# An antibody against a Gimesia DUF1573 protein, one substitution at a time

A tryptophan sits on a strand of the target, just ahead of a lysine, an arginine and another lysine. This site belongs to a DUF1573 domain-containing protein from Gimesia, and the sequence shown may be just one domain of it. The binder is an antibody Fv, numbered sequentially along each chain. Nothing here was measured: every structure and every effect on binding is a model's prediction.

Target: MVTSLDDADSETPHGGILTQILVSNHSSSLVRVVGFSARCSCIERLFDLPRVLAPGDEVALEVKIYLPLPEGGAPAIVFVEEGQTVWKRKVYFIQ

Starting design: VH: EVQLVESGGGLVQPGGSLRLSCAASGYTISSSETHWVRQAPGKGLEWVGYNDLGVGLINYNEKFKGRFTISSDKSKNTAYLQMNSLRAEDTAVYYCSRGTYDEPLAYWGQGTLVTVSS VL: DIQMTQSPSSLSASVGDRVTITCRASQAIDDDLAWYQQKPGKAPKLLIYSVDNLETGVPSRFSGSGSGTDFTLTISSLQPEDFATYYCQEDISLMYTFGQGTKVEIK

A model of the two together, with the target as the first chain:
Amino acid sequence: MVTSLDDADSETPHGGILTQILVSNHSSSLVRVVGFSARCSCIERLFDLPRVLAPGDEVALEVKIYLPLPEGGAPAIVFVEEGQTVWKRKVYFIQ
Amino acid sequence: EVQLVESGGGLVQPGGSLRLSCAASGYTISSSETHWVRQAPGKGLEWVGYNDLGVGLINYNEKFKGRFTISSDKSKNTAYLQMNSLRAEDTAVYYCSRGTYDEPLAYWGQGTLVTVSS
Amino acid sequence: DIQMTQSPSSLSASVGDRVTITCRASQAIDDDLAWYQQKPGKAPKLLIYSVDNLETGVPSRFSGSGSGTDFTLTISSLQPEDFATYYCQEDISLMYTFGQGTKVEIK
């Protein structure tokens, strides 16, 4: 199972902010990132799917963030398949 | 106003097939999750599957894979549940429901009854 | 697989009683837990999402709490319209598993 998803970047005032979602496979099985859902147009997906992670692998999913963000942050969901189960991993981008 | 209306239920013989429809209004199905949930007489709720057109994912309760197929027609704003090889234990009220990011299954239709009997 | 087990399966209570229903997940589900109310012959109605957020129009006598694997729905002062069956549901996976239900009956 994927165990951590975070946003981390410094803001810039123009044209959007490039940042990434770091996905690490801390489980003993192969996982696949199979979907991504952004709930506002303020998040632009810059990566292709699916992404396969062997145990111990890490991948950076690049996104572009357009300010201003909604009050309380901008949510997204990363869909992660392990075996036959697809898990929803929530990510929040905040200012 | 968000509304969902199921149709297509009825009496069918074991081994038969039936297609249920879920007509949505007040929103576009391409921007939401459409879930199917059933309830056998006197029993609890059982999730059947869903289609998330915005993400491009379809998933089923393992119990129904191979017999049930979820699809949609965006031009009619309608989702479908195709049920094949029906058995008596598939007798239930079938609901469609709309889910969103934060609020799973916030809107429900009134259900359509499927009876599988000789 | 995530299994959701509700307790009790049924209960009898009087108007004005405080009612507590529990839901246990077979593995941790973080904040991804919803509660539904269903009256006979009607579709289910979402009451609470994300453990403790009341859906619009739900009376404040309903509240949710819990974390990890153990969750509780509380009705602080039972009203005549609250006699119904209640279901929990996990929302952390694409299986959307429901609990088996808890029927709340008039004493």
């Amino acid at each position: 199972m994927v165990t951590s998803l975070d946003d981390a970047d410094s803001e810039t005032p123009h044209g959007g902010i490039l940042t990434q979602i770091l996905v690490s496979n801390h489980s003993s099985s192969l996982v696949r990132v199979v979907g991504f859902s952004a709930r506002c147009s303020c998040i632009e997906r810059l990566f292709d799917l699916p992404r396969v992670l062997a145990p111990g692998d890490e991948v950076a999913l690049e996104v572009k963030i357009y300010l201003p963000l909604p009050e309380g942050g901008a949510p997204a969901i990363v869909f992660v398949e392990e075996g036959q189960t697809v898990w929803k991993r929530k990510v929040y981008f905040i200012q | 106003e968000v509304q969902l209306v199921e149709s297509g239920g009825g009496l069918v013989q074991p081994g038969g097939s039936l297609r249920l429809s879920c007509a949505a209004s007040g929103y576009t199905i391409s921007s939401s999750e459409t879930h199917w949930v059933r309830q056998a007489p006197g029993k609890g709720l059982e999730w059947v599957g869903y289609n998330d057109l915005g993400v491009g994912l379809i998933n089923y309760n393992e119990k129904f894979k191979g017999r049930f197929t979820i699809s949609s027609d965006k031009s009619k704003n309608t989702a479908y549940l195709q049920m094949n090889s029906l058995r008596a234990e598939d007798t239930a009220v079938y609901y469609c429901s709309r889910g969103t990011y934060d609020e799973p299954l916030a809107y429900w239709g009134q259900g359509t009854l499927v009876t599988v009997s000789s | 697989d995530i299994q959701m087990t509700q307790s009790p399966s049924s209960l009898s209570a009087s108007v004005g009683d405080r009612v507590t229903i529990t839901c246990r997940a077979s593995q941790a589900i973080d904040d991804d837990l919803a509660w539904y109310q269903q009256k006979p012959g009607k579709a289910p109605k979402l009451l609470i999402y994300s453990v403790d957020n009341l859906e619009t129009g739900v009376p404040s006598r309903f509240s949710g709490s819990g974390s990890g694997t153990d969750f509780t729905l509380t009705i602080s002062s039972l009203q005549p319209e609250d006699f119904a069956t209640y279901y929990c549901q996990e929302d952390i996976s694409l299986m959307y598993t429901f609990g088996q239900g808890t029927k709340v009956e008039i004493k």

At the start, light-chain CDR-L3 runs along the target's Val86, Trp87 and Lys88, making backbone hydrogen bonds. The heavy chain covers target Phe79 and reaches Arg39. Each variant is compared with the parent, the best design up to that point.

## Light-chain isoleucine 92 to tyrosine

Changing isoleucine 92 to tyrosine in CDR-L3 brings a large predicted loss. Ile92 packs against target Trp87 and shares a backbone hydrogen bond with Lys88. The variant has no reliable pose, so the idea that the ring is too bulky remains an inference.

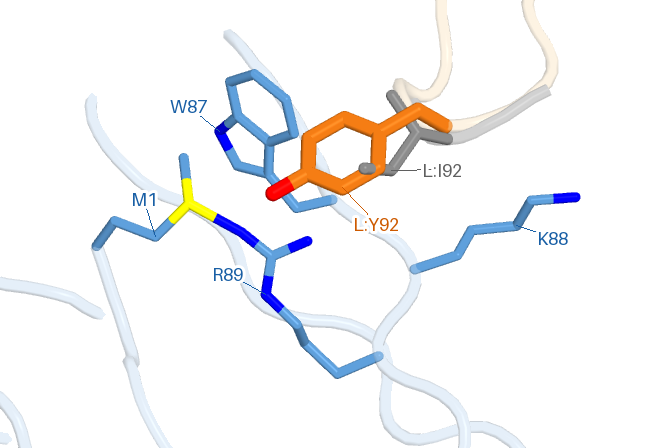
Light-chain isoleucine 92 to tyrosine, overlaid on the parent's pose near target Trp87, Lys88 and Arg89, with the old side chain gray, the new one orange and target residues blue. These views use one predicted model apiece and draw its polar contacts as dashes; the description keeps to bonds found in a majority of the models.

## Heavy-chain tyrosine 50 to histidine

With tyrosine 50 changed to histidine in CDR-H2, computed binding goes down. Tyr50 only grazes target Phe79, and histidine makes no lasting contact. Although contacts appear elsewhere, heavy-chain Val55 loses its packing on Phe79, so the larger ring may help position its neighbors.

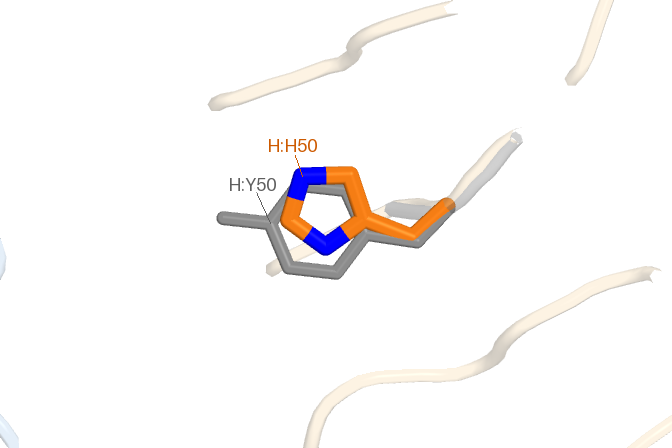
Heavy-chain tyrosine 50 to histidine, with the parent overlaid on the new pose and no target residue close enough to draw.

## Light-chain aspartate 91 to tyrosine

Substituting aspartate 91 to tyrosine in CDR-L3 gives a better predicted binder. A salt bridge to target Lys88 gives way to a backbone hydrogen bond with the same residue. Charged groups pay a price for leaving water, so the salt bridge may have been worth less than it looked. This variant becomes the parent.

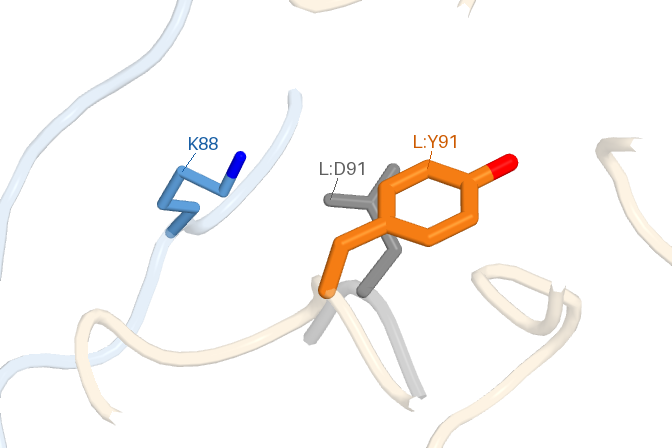
Light-chain aspartate 91 to tyrosine, beside target Lys88.

## Light-chain tyrosine 91 to leucine

The calculation strongly disfavors tyrosine 91 to leucine. The hydrogen bond to target Lys88 disappears, and leucine hardly reaches that residue. Being hydrophobic does not seem to be enough here, and the parent keeps Tyr91.

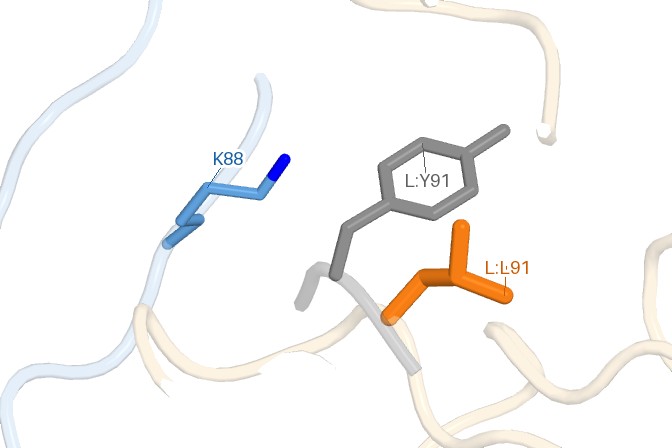
Light-chain tyrosine 91 to leucine, beside target Lys88.

## Light-chain leucine 94 to glycine

Computed binding goes down sharply with leucine 94 to glycine in CDR-L3. Leu94 packs against target Phe79, Val86 and Lys88, and its backbone hydrogen bonds to that of Val86. Glycine merely brushes Val86 and Lys88.

The pose shifts, and despite some new contacts, light-chain Ile2 and Gln27 leave target Trp87 while Tyr91 loses its hydrogen bond. The leucine side chain appears to anchor the loop.

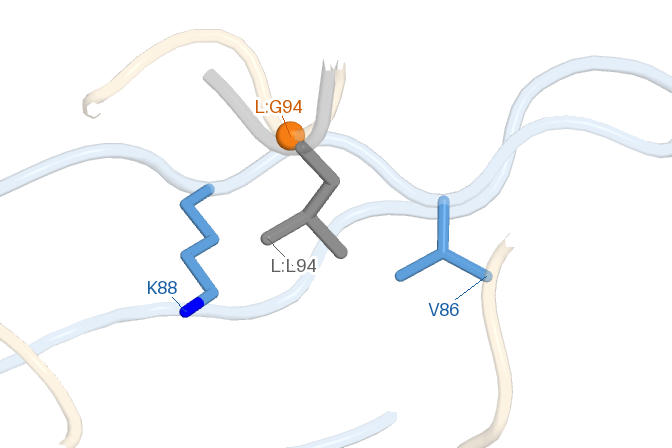
Light-chain leucine 94 to glycine near target Val86 and Lys88, with the parent overlaid on the new pose.

## Light-chain serine 93 to threonine

Serine 93 to threonine, also in CDR-L3, is a predicted gain. Serine only skims target Thr85, Val86 and Trp87, whereas threonine packs against Thr85 and Trp87. The extra methyl group probably fills a small gap, and threonine's branched shape suits an extended backbone. Thr93 is carried forward.

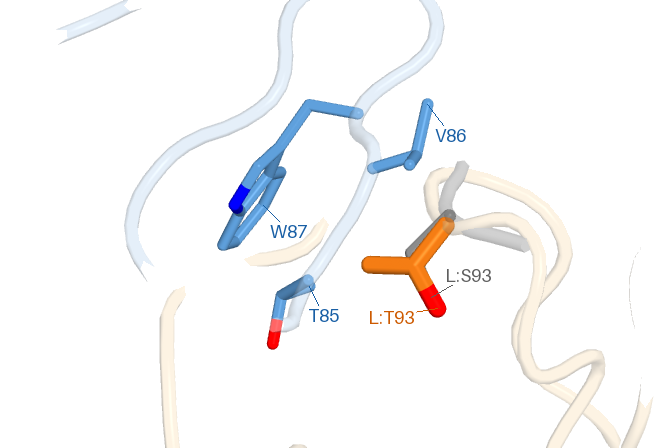
Light-chain serine 93 to threonine, along target Thr85, Val86 and Trp87.

## Heavy-chain isoleucine 58 to leucine

Isoleucine 58 to leucine in CDR-H2 leaves computed binding about level. Neither side chain stays in contact with the target, which fits the indifference to this swap of isomers. The parent keeps Ile58.

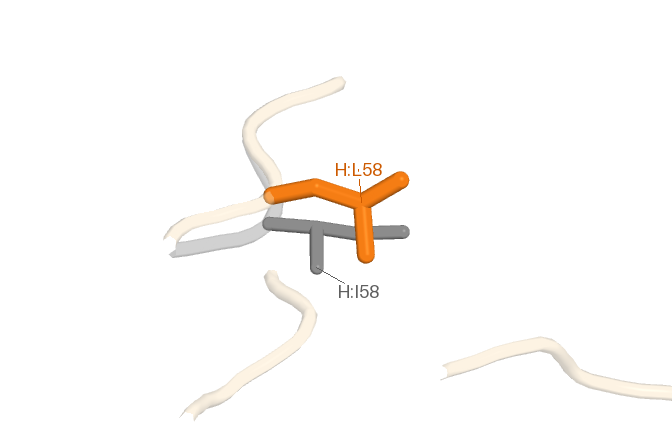
Heavy-chain isoleucine 58 to leucine, with no target residue close enough to draw.

## Light-chain leucine 94 to isoleucine

Changing leucine 94 to isoleucine makes a poorer predicted binder. Isoleucine keeps the packing on target Phe79, Val86 and Lys88 and the backbone bond to Val86, and the heavy chain even adds polar contacts. The contacts do not explain the loss, though branching nearer the backbone may fit less comfortably.

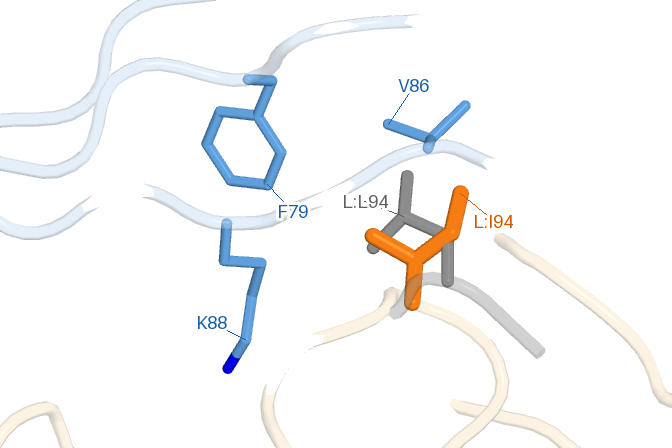
Light-chain leucine 94 to isoleucine, among target Phe79, Val86 and Lys88.

## Heavy-chain glycine 54 to lysine

Computed binding goes up with glycine 54 to lysine in CDR-H2. Glycine has no stable target contact, and lysine only grazes Ala38. The clearer change is in CDR-H3, where heavy-chain Tyr101 now packs on target Ala38 and hydrogen bonds to the backbone of Pro75 and Ala76. The benefit may therefore be indirect, through how the loops settle. Lys54 joins the parent.

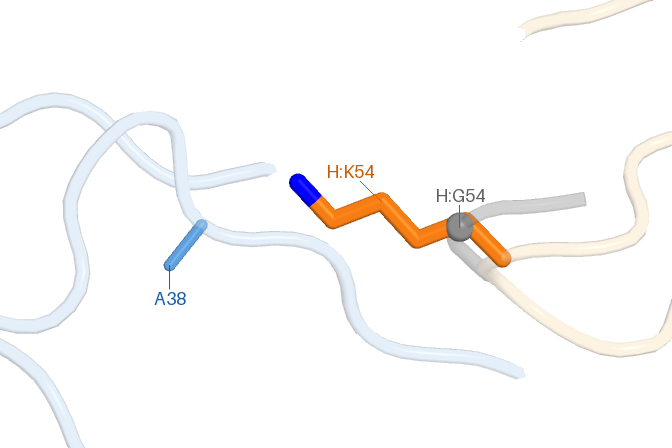
Heavy-chain glycine 54 to lysine, near target Ala38.

## Light-chain leucine 94 to tyrosine

Leucine 94 to tyrosine is heavily disfavored by the calculation. Where leucine nestles among target Phe79, Val86 and Lys88, tyrosine yields no dependable pose. A long, rigid ring may not fit that space.

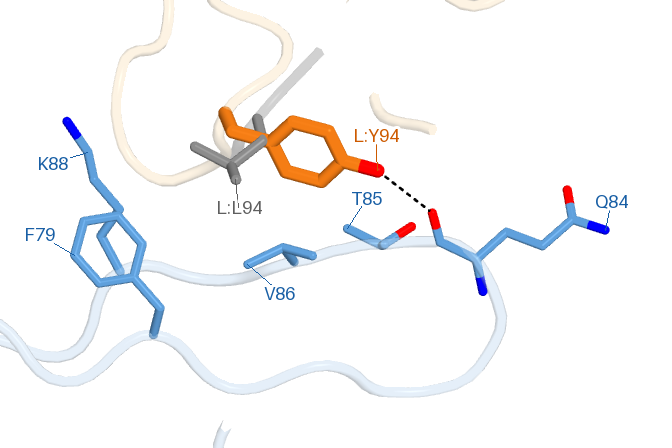
Light-chain leucine 94 to tyrosine, with target Phe79, Gln84, Thr85, Val86 and Lys88.

## Light-chain leucine 94 to phenylalanine

The predicted loss from leucine 94 to phenylalanine is large. Leucine's well-defined packing again gives way to an uncertain pose. Phenylalanine lacks tyrosine's hydroxyl, which points to the ring itself as the likely problem.

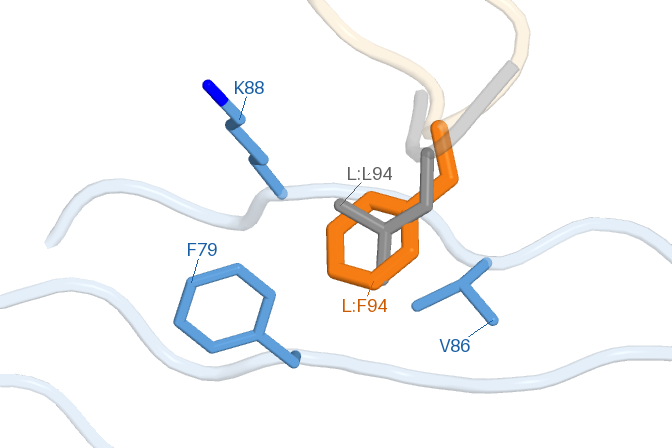
Light-chain leucine 94 to phenylalanine, with target Phe79, Val86 and Lys88.

## Light-chain glutamine 27 to arginine

Glutamine 27 to arginine in CDR-L1 is a poorer predicted binder than the parent. Arginine keeps glutamine's packing on target Trp87 and adds a salt bridge to Glu82. Across the interface, however, heavy-chain Tyr101 loses its packing on Ala38 and its bond to the Pro75 backbone. The new charge pair may not repay those losses.

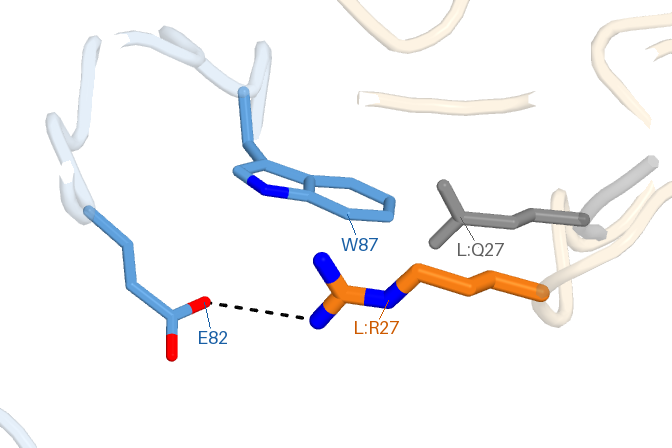
Light-chain glutamine 27 to arginine, near target Glu82 and Trp87.

## Light-chain tyrosine 91 to leucine, alongside Thr93 and Lys54

In the current parent, tyrosine 91 to leucine sends computed binding down, though less steeply than before. This time leucine keeps the backbone hydrogen bond to target Lys88, while heavy-chain Tyr101 loses its packing on Ala38. That bond alone therefore cannot explain the preference for tyrosine, whose ring may help support the surrounding loops.

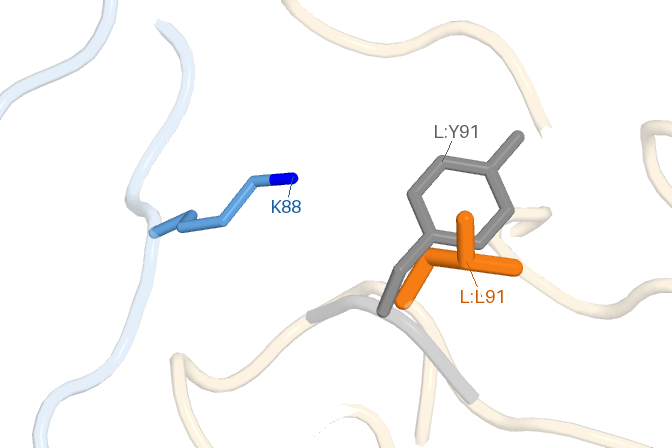
Light-chain tyrosine 91 to leucine, beside target Lys88.

## Heavy-chain valine 55 to glutamine

The calculation disfavors valine 55 to glutamine in CDR-H2. Valine lies against target Gly35, Ser37 and Phe79. Glutamine keeps Ser37 and hydrogen bonds to the Ala38 backbone, but gives up Gly35 and Phe79. Heavy-chain Asp102 also loses its salt bridge to target Arg39. New hydrogen bonds form elsewhere, yet this patch seems better served by a compact nonpolar side chain.

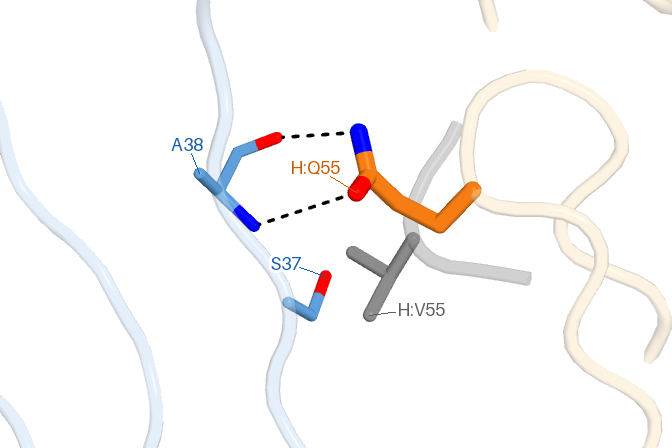
Heavy-chain valine 55 to glutamine near target Ser37 and Ala38, with the parent overlaid on the new pose.

## Light-chain isoleucine 92 to aspartate

With isoleucine 92 to aspartate, computed binding goes down a long way. Aspartate retains the Trp87 contact and the backbone bond to Lys88, and adds a salt bridge to target Arg89. Meanwhile heavy-chain Val55 leaves Phe79, and Tyr101 trades its Ala38 packing and Pro75 hydrogen bond for other contacts. A carboxylate is probably a poor partner for the tryptophan ring. Since tyrosine also loses here, the position seems to prefer a medium-sized aliphatic residue.

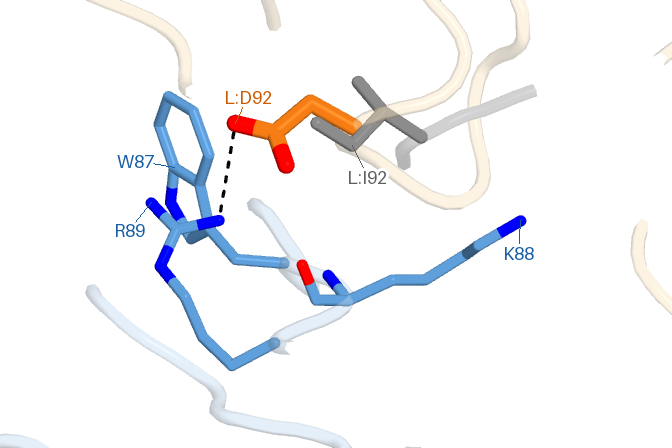
Light-chain isoleucine 92 to aspartate, beside target Trp87, Lys88 and Arg89.

## The resulting design

The best design combines light-chain aspartate 91 to tyrosine and serine 93 to threonine with heavy-chain glycine 54 to lysine. It is a far better predicted binder than the starting design, and its interface is modelled with confidence.

Final design: VH: EVQLVESGGGLVQPGGSLRLSCAASGYTISSSETHWVRQAPGKGLEWVGYNDLKVGLINYNEKFKGRFTISSDKSKNTAYLQMNSLRAEDTAVYYCSRGTYDEPLAYWGQGTLVTVSS VL: DIQMTQSPSSLSASVGDRVTITCRASQAIDDDLAWYQQKPGKAPKLLIYSVDNLETGVPSRFSGSGSGTDFTLTISSLQPEDFATYYCQEYITLMYTFGQGTKVEIK

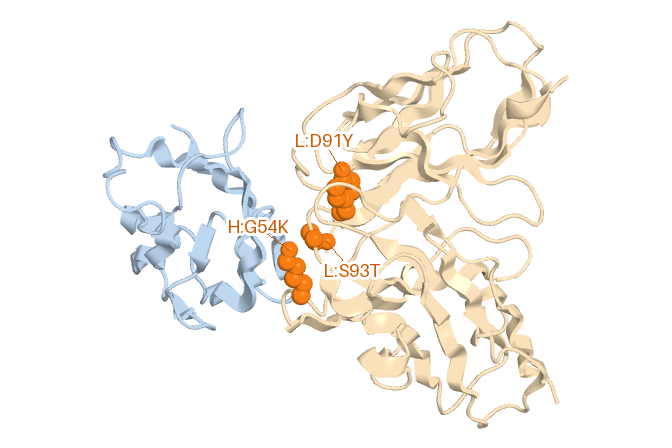
The final complex, with the target pale blue, the binder pale orange and the side chains that differ from the start as orange spheres.

## What this target wants

The predictions favor a CDR-L3 that follows the target strand from Thr85 to Lys88, pairing backbone hydrogen bonds with closely fitted side chains. On the light chain, that means tyrosine at 91, isoleucine at 92 against Trp87, threonine at 93 against Thr85 and Trp87, and leucine at 94 among Phe79, Val86 and Lys88. Light-chain Ile2 and Gln27 also cover Trp87, while Asp32 pairs with target Lys90.

On the heavy chain, the calculation prefers tyrosine at 50, lysine at 54 and a compact nonpolar valine at 55, which shares target Phe79 with Leu57. Heavy-chain Tyr101 sits against Ala38 and the stretch from Pro75 to Ile77, and Asp102 pairs with Arg39, although neither binder position was varied.

The predictions argue against aromatic rings at light-chain 92 or 94, and against shrinking or reshaping Leu94. They also caution against choosing a residue for its salt bridge alone: charge pairs from light-chain 27, 91 and 92 each fare worse than an uncharged residue in the same place.